The site considered here, on the UPF0235 protein CR990_00020 from Bacteria, poses a problem of mixed chemistry. Its strands, loops and short helical stretch place hydrophobic side chains among acidic and basic ones, so a binder must cover the oily groups while accommodating both kinds of charge. Our binder is a nanobody, and the structures and binding effects below are all computed, not measured.

Target sequence: MTGAANADWLEENAEGLVLRIYVQPRASRNAVAGVHDSRLKLRLAAPPVDGAANKMCLKYLAKLLKRPKSDLEIISGASSRNKRIFCRVPDAAARRAAVNGLLDLAGQGRAEHFSGP

Starting nanobody: QVQLQESGGGLVQAGGSLRLSCAASGTTFIIVLMGWYRQAPGKEREFVATIMRSGKASYADSVKGRFTISRDNAKNTVYLQMNSLKPEDTAVYYCAVLAVGRGSRTYWGQGTQVTVSS

Computed backbone of the complex, before any changes:
């Protein structure tokens, strides 16, 4: 890694982030579900119609990135489960915080070793 | 590759107006963000305005209320309407675009001179 994000699904540039997302609709709640096929997998509480799933995808990502929804745009894959999304984050510190937050969520599944049985 | 063609610069008296244009052309790409930056003699290049494909614009504080950015997505062209110009707006104005193909890359125009005389 050479100073950029170290995930296949996330590209950092001077204006923001380009994300590769895999969308799974019909979930009971929105959740980050790890990495699937080099994409950040999102479970979405939305019917499997492109308009509804797209709106929920942008809404949920905006929440995770702590950015206004208007700073996000689906740039490819509007009719596909495989989507590329641009999120505008021009401030470098805010961008790094957003990257770190997404990486933590994608790798969250803490399984620390605990004594016992 | 993206090529940028700026136009619309020139000399204008303080209080006047200019409209800059920048057309992007090239191979297959998606231009997710278009914008304007400027550089005055002896100063660092600074942000002026950007606009997303949705039309959401952002401005530097120094130009808010005087400058309006717009874009025509069908023509891949961005505009900067500059009103109530001041001598401190004198600079070379650069068009910039963020293009996404397999990866993302920022492209810069060659610049157009704007000179505001008092």
């Amino acid at each position: 890694m050479t100073g950029a994000a170290n995930a296949d699904w996330l590209e950092e540039n001077a204006e923001g982030l380009v994300l590769r997302i895999y969308v799974q609709p019909r979930a009971s709640r929105n959740a980050v579900a790890g990495v699937h096929d080099s994409r950040l997998k999102l479970r979405l509480a939305a019917p499997p119609v492109d308009g509804a799933a797209n709106k929920m995808c942008l809404k949920y990502l905006a929440k995770l990135l702590k950015r206004p929804k208007s700073d996000l745009e689906i740039i490819s894959g509007a009719s596909s489960r495989n989507k590329r999304i641009f999120c505008r984050v021009p401030d470098a510190a805010a961008r790094r915080a957003a990257v770190n937050g997404l990486l933590d969520l994608a790798g969250q599944g803490r399984a620390e070793h605990f004594s016992g049985p | 590759q993206v090529q940028l063609q700026e136009s619309g610069g020139g000399l204008v008296q303080a209080g006047g107006s200019l409209r800059l244009s920048c057309a992007a052309s090239g191979t297959t790409f998606i231009i997710v963000l278009m914008g304007w930056y400027r550089q005055a003699p002896g100063k660092e290049r600074e942000f002026v305005a950007t606009i997303m494909r949705s039309g959401k614009a952002s401005y530097a504080d120094s130009v808010k209320g005087r400058f309006t950015i717009s874009r025509d997505n069908a023509k891949n062209t961005v505009y900067l309407q500059m009103n109530s110009l001041k001598p401190e707006d004198t600079a070379v104005y650069y068009c910039a675009v963020l293009a996404v193909g397999r990866g993302s890359r920022t492209y810069w125009g060659q610049g157009t001179q704007v000179t505001v005389s008092s």

Residues are numbered sequentially along each chain, without an antibody numbering scheme. Every mutation is in the nanobody, and each variant is compared with the current lead, initially the starting design.

What happens with Val32→Pro/Thr106→Ile, in CDR1 and CDR3?

Prediction: The pair is computed to be favorable and becomes the current lead. Pro32 rests against the target's Ile75 and Phe86, as valine did. Ile106 reaches the target's Ala14, where threonine had no steady contact. The binder's Leu33 also gains contact with Phe86, while its Leu98 leaves the target's Glu15. A stiffer loop or added hydrophobic contact could help, but neither mutation can be credited alone.

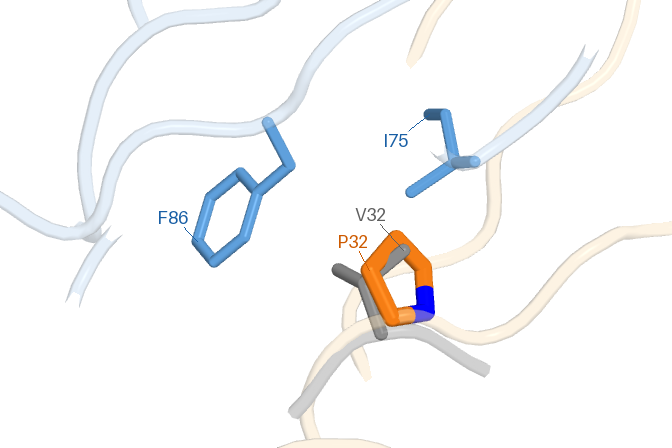
Val32→Pro beside Ile75 and Phe86, with the old side chain gray, the new one orange and target residues blue. In every panel, a dashed line is a polar contact in that particular model; only those that persist from model to model count as bonds in the text.

How does Lys56→Leu/Val100→Glu, in CDR2 and CDR3, fare?

Prediction: This variant ranks far lower. Lys56 had hydrogen-bonded to the target's Ser70 and formed a salt bridge with Asp71, while Val100 lay against the target's Ile75. The new complex cannot be modeled reliably, so its contacts are unknown. Losing the lysine's polar bonds or placing a charge beside Ile75 could be responsible.

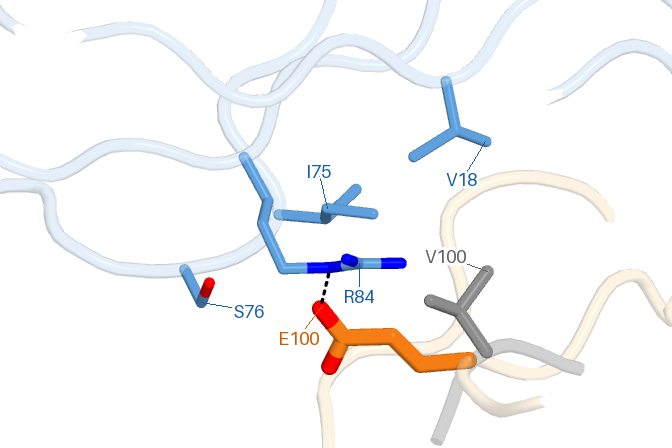
Val100→Glu with the target's Val18, Ile75, Ser76 and Arg84.

What does Pro32→Ala do in CDR1?

Prediction: The ranking is essentially unchanged, and proline stays. Alanine keeps the contacts with the target's Ile75 and Phe86, suggesting that the ring is not essential. Nearby, the binder's Arg53 trades its salt bridge with the target's Glu73 for a backbone hydrogen bond, and the binder's Met52 and Ser54 also engage Glu73.

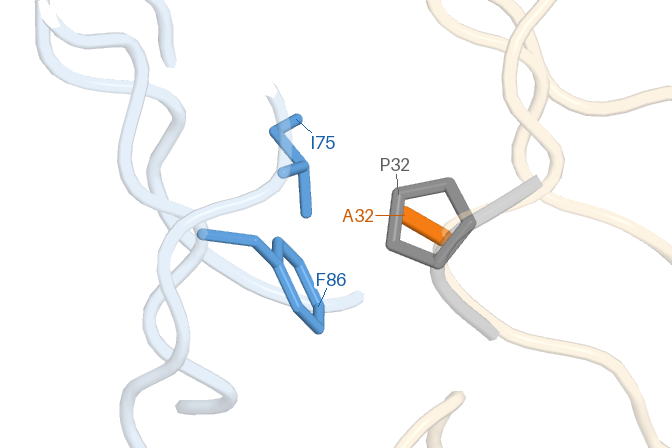
Pro32→Ala next to the target's Ile75 and Phe86.

And Gly103→Tyr, in CDR3?

Prediction: The effect is about neutral, so the mutation is not kept. Glycine only grazed the target's Glu11 and Arg84, whereas tyrosine lies against Glu11. An extra contact need not bring a computed gain.

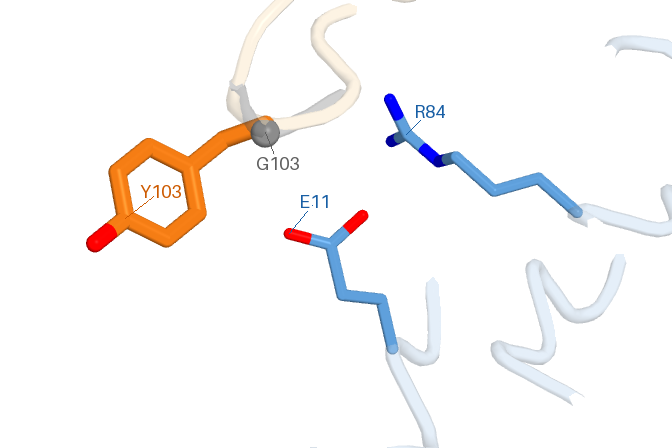
Gly103→Tyr with the target's Glu11 and Arg84.

Back in CDR1, what follows from Pro32→Phe?

Prediction: This variant is expected to be a much weaker binder. Phenylalanine still touches the target's Ile75 and Phe86, and the binder's Arg53 gains a backbone hydrogen bond to Glu73, so the contacts do not explain the drop. Since proline and alanine both fit, the large ring may crowd a small space.

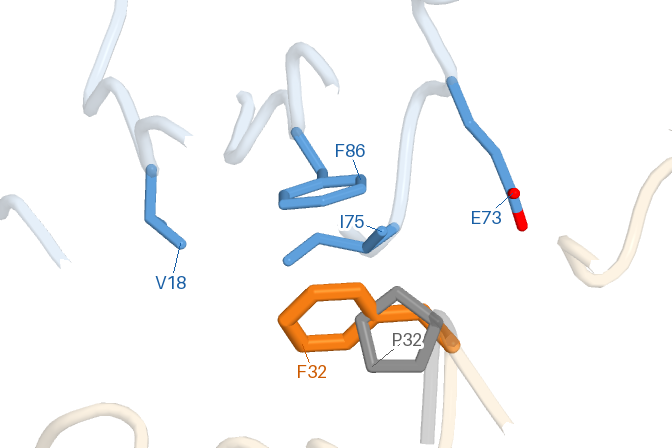
Pro32→Phe among the target's Val18, Glu73, Ile75 and Phe86.

What about Ile30→Val, in the same loop?

Prediction: It performs on a par with the current lead, which keeps isoleucine. Both side chains lean on the target's Ile75, so one carbon fewer appears to leave enough hydrophobic surface.

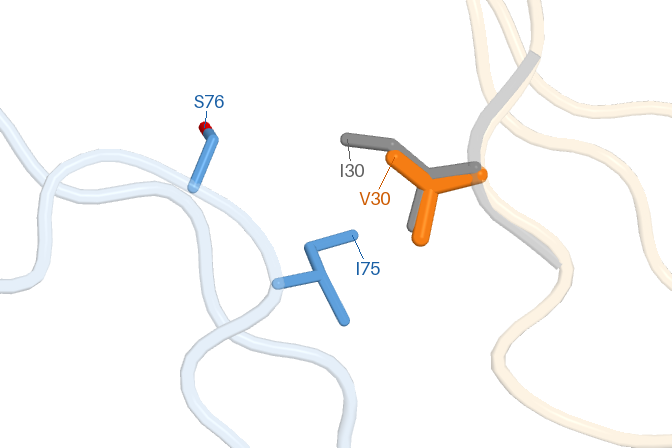
Ile30→Val near the target's Ile75 and Ser76.

How does Pro32→Asp/Ser58→Thr, in CDR1 and CDR2, compare?

Prediction: The effect is strongly negative. Asp32 keeps contact with the target's Phe86 but loses Ile75 and sits against the like-charged Glu73. The binder's Arg53 loses its salt bridge to that glutamate, although new backbone hydrogen bonds to Glu73 appear. Thr58 touches the target's Arg88 without the hydrogen bond serine made. Charge repulsion is a plausible cause, but the two mutations are not separated here.

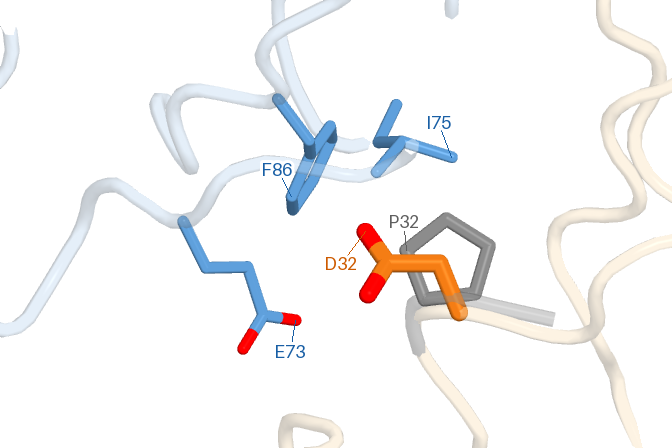
Pro32→Asp with the target's Glu73, Ile75 and Phe86.

What is the effect of Gly101→Pro in CDR3?

Prediction: The variant underperforms badly in silico. The backbone hydrogen bond from this position to the target's Arg84 survives, so lost contacts offer no explanation. Glycine permits backbone angles that proline forbids, and the loop may need that freedom.

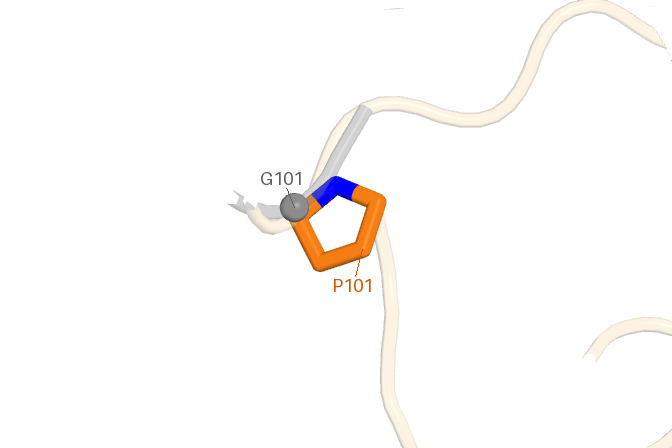
Gly101→Pro, with no target residue near enough to be drawn.

Two residues along, what does Gly103→Asn do?

Prediction: It ranks about level, and glycine stays. Asparagine only brushes the target's Glu11 and lacks glycine's faint contact with Arg84. Together with the tyrosine variant, this suggests a tolerant position at the rim of the interface.

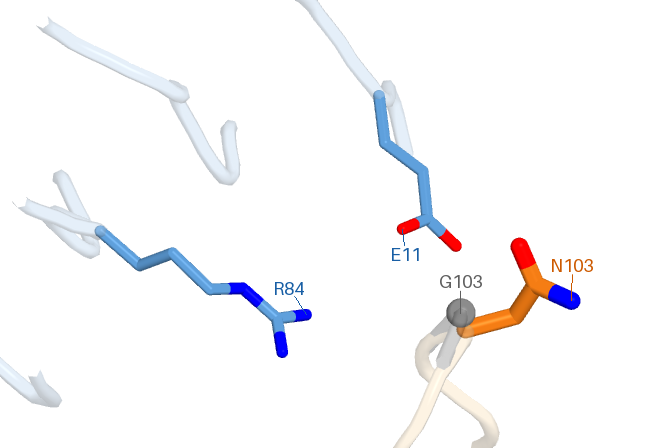
Gly103→Asn beside the target's Glu11 and Arg84.

In CDR2, how does Ser58→Tyr fare?

Prediction: It outperforms the current lead in silico and takes its place. Serine had hydrogen-bonded to the target's Arg88. Tyrosine instead lies against both Arg88 and Asp71 and hydrogen-bonds to Asp71. The binder's Lys56 loses its hydrogen bond to Ser70 and its salt bridge with Asp71. A broad ring with a polar tip seems to suit this charged pair well enough to outweigh those losses.

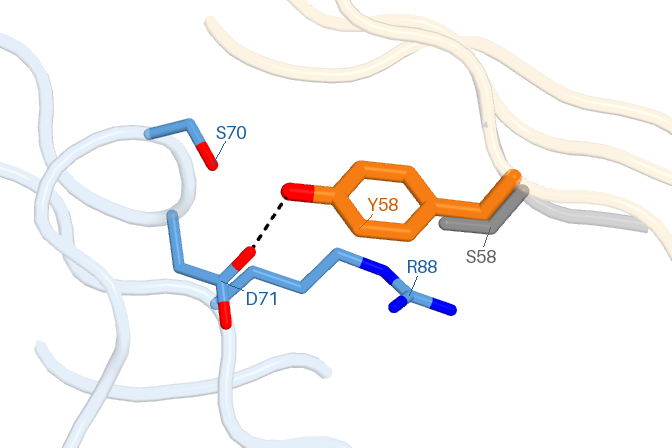
Ser58→Tyr with the target's Ser70, Asp71 and Arg88.

With Tyr58 in place, what does Lys56→Thr change?

Prediction: The ranking hardly moves, and lysine is retained. Lysine was by now simply resting against the target's Ser70, which threonine scarcely reaches. With the salt bridge already gone, there was probably little to lose.

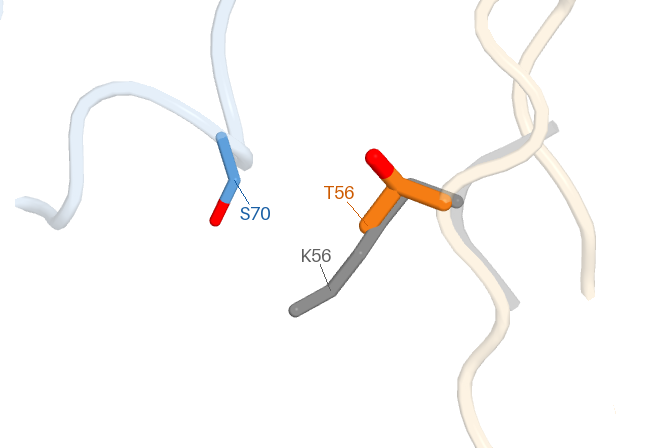
Lys56→Thr near the target's Ser70.

What comes of Tyr58→Thr?

Prediction: The mutation is computed to be unfavorable. Threonine still touches the target's Arg88 but gives up tyrosine's contact and hydrogen bond with Asp71. The binder's Lys56 recovers its bonds to Ser70 and Asp71, which apparently do not make up for the missing tyrosine.

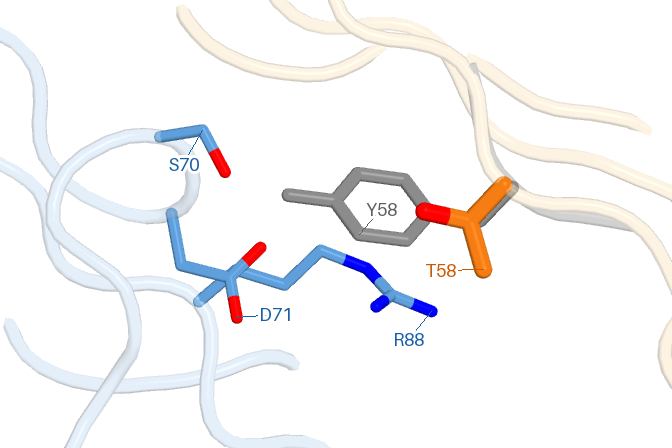
Tyr58→Thr with the target's Ser70, Asp71 and Arg88.

Where does Ile30→Thr/Lys56→Asn, in CDR1 and CDR2, land?

Prediction: This variant ranks lower. Thr30 makes only glancing contact with the target's Ile75, where isoleucine sat snugly. Asn56 hydrogen-bonds to the backbone of the target's Ser70, the residue lysine rested against. Because position 56 tolerated threonine, lost hydrophobic contact at position 30 is the likelier cause, though neither mutation is tested alone.

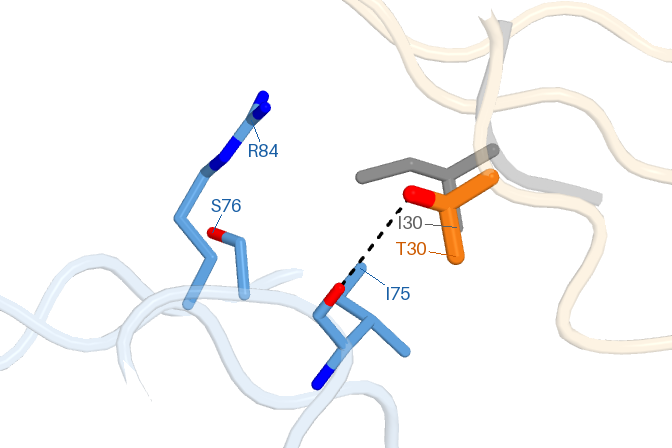
Ile30→Thr with the target's Ile75, Ser76 and Arg84.

What happens with Arg53→Asp in CDR2?

Prediction: A weaker binder is expected. Arginine lay along the target's Glu73 and formed a salt bridge with it. Aspartate keeps the backbone hydrogen bond to Glu73 but brings two negative charges together, and new contacts from the binder's Met52, Ser54 and Lys56 do not compensate. The Pro32→Ala variant lost this salt bridge without a penalty, so repulsion may matter more than the missing bridge.

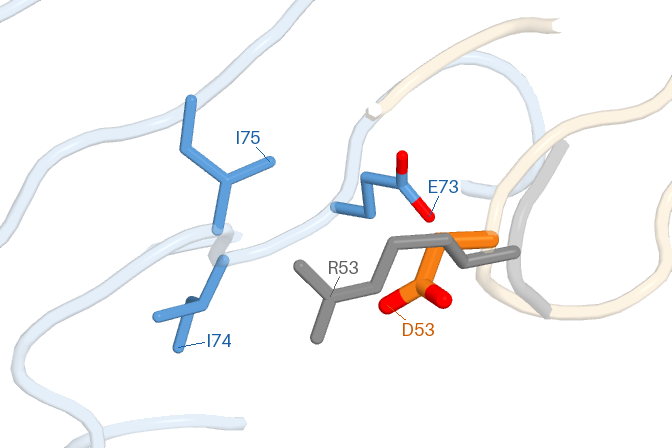
Arg53→Asp beside the target's Glu73, Ile74 and Ile75.

How does Leu98→Thr, in CDR3, compare?

Prediction: There is no clear change, so leucine stays. Leucine sat against the target's Asn13 and Phe86, while threonine only skims these and Glu15. The binder's Ser104 loses a hydrogen bond to Glu11, but its Ile106 gains contact with Asn13, perhaps offsetting the losses.

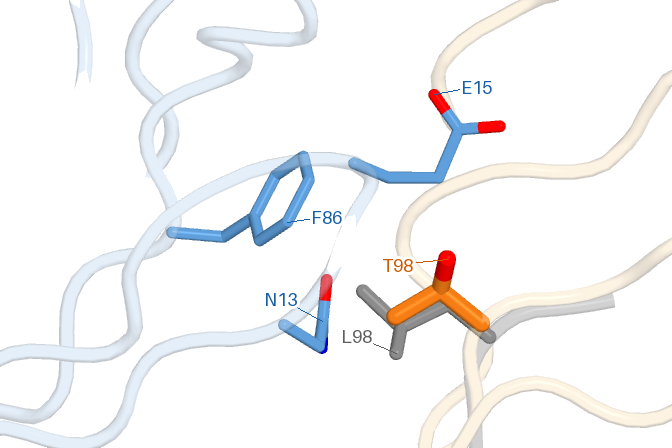
Leu98→Thr with the target's Asn13, Glu15 and Phe86.

What does Tyr58→Asp do in CDR2?

Prediction: The effect is negative. Aspartate forms a salt bridge with the target's Arg88, and the binder's Lys56 regains its own with Asp71. However, tyrosine's hydrogen bond to Asp71 gives way to a like-charge encounter. Threonine also fell short here without any charge, so losing the tyrosine probably matters, with repulsion a possible added cost.

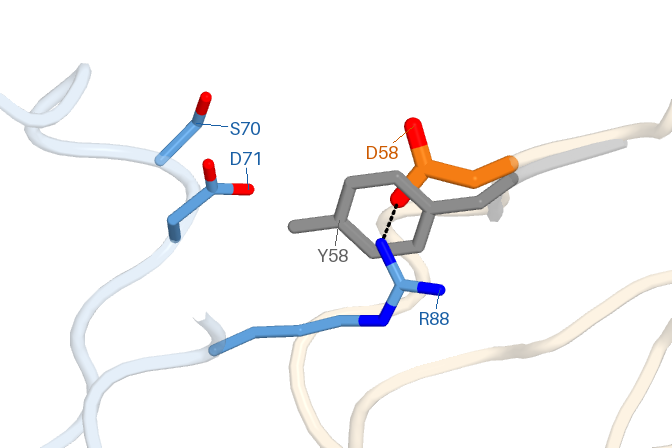
Tyr58→Asp with the target's Ser70, Asp71 and Arg88.

The best design overall carries Val32→Pro/Ser58→Tyr/Thr106→Ile. It ranks far higher than the starting nanobody, and its interface is modeled with confidence.

Final nanobody: QVQLQESGGGLVQAGGSLRLSCAASGTTFIIPLMGWYRQAPGKEREFVATIMRSGKAYYADSVKGRFTISRDNAKNTVYLQMNSLKPEDTAVYYCAVLAVGRGSRIYWGQGTQVTVSS

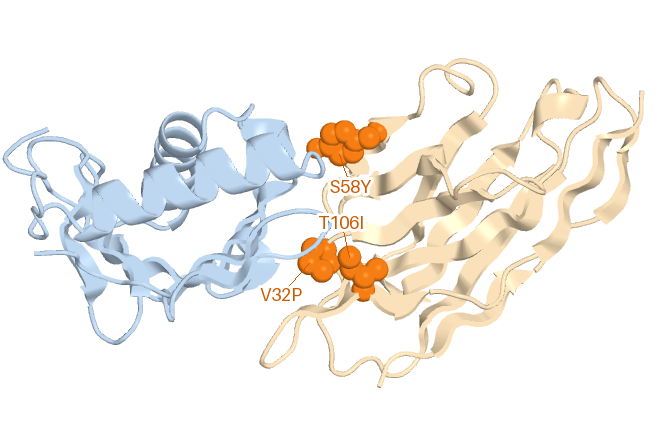
The whole final complex, with the target pale blue, the binder pale orange and side chains that differ from the start as orange spheres.

The predictions favor hydrophobic cover for the target's Ile75 and Phe86, supplied by the binder's Ile30, Pro32, Leu33 and Val100. Position 32 does best with something small and nonpolar, such as proline or alanine, and position 30 accepts isoleucine or valine. On the charged surface, they favor Tyr58 spanning the target's Asp71 and Arg88, and Arg53 facing Glu73.

In CDR3, the favored design keeps a flexible Gly101 and places Ile106 against the target's Ala14 and Glu15. Hydrogen bonds from the binder's Tyr37 to Glu15, Thr50 to Arg88, and Ser104 to Glu11 and Asn13 complete the modeled interface, though those positions were never varied. Position 103 tolerates both substitutions tried, and positions 56 and 98 each accept threonine.

The predictions argue against a bulky ring at position 32, proline at 101, and acidic side chains beside the target's Asp71 or Glu73. Less certainly, since the evidence comes from paired mutations, they also discourage polar or charged replacements for the residues covering Ile75.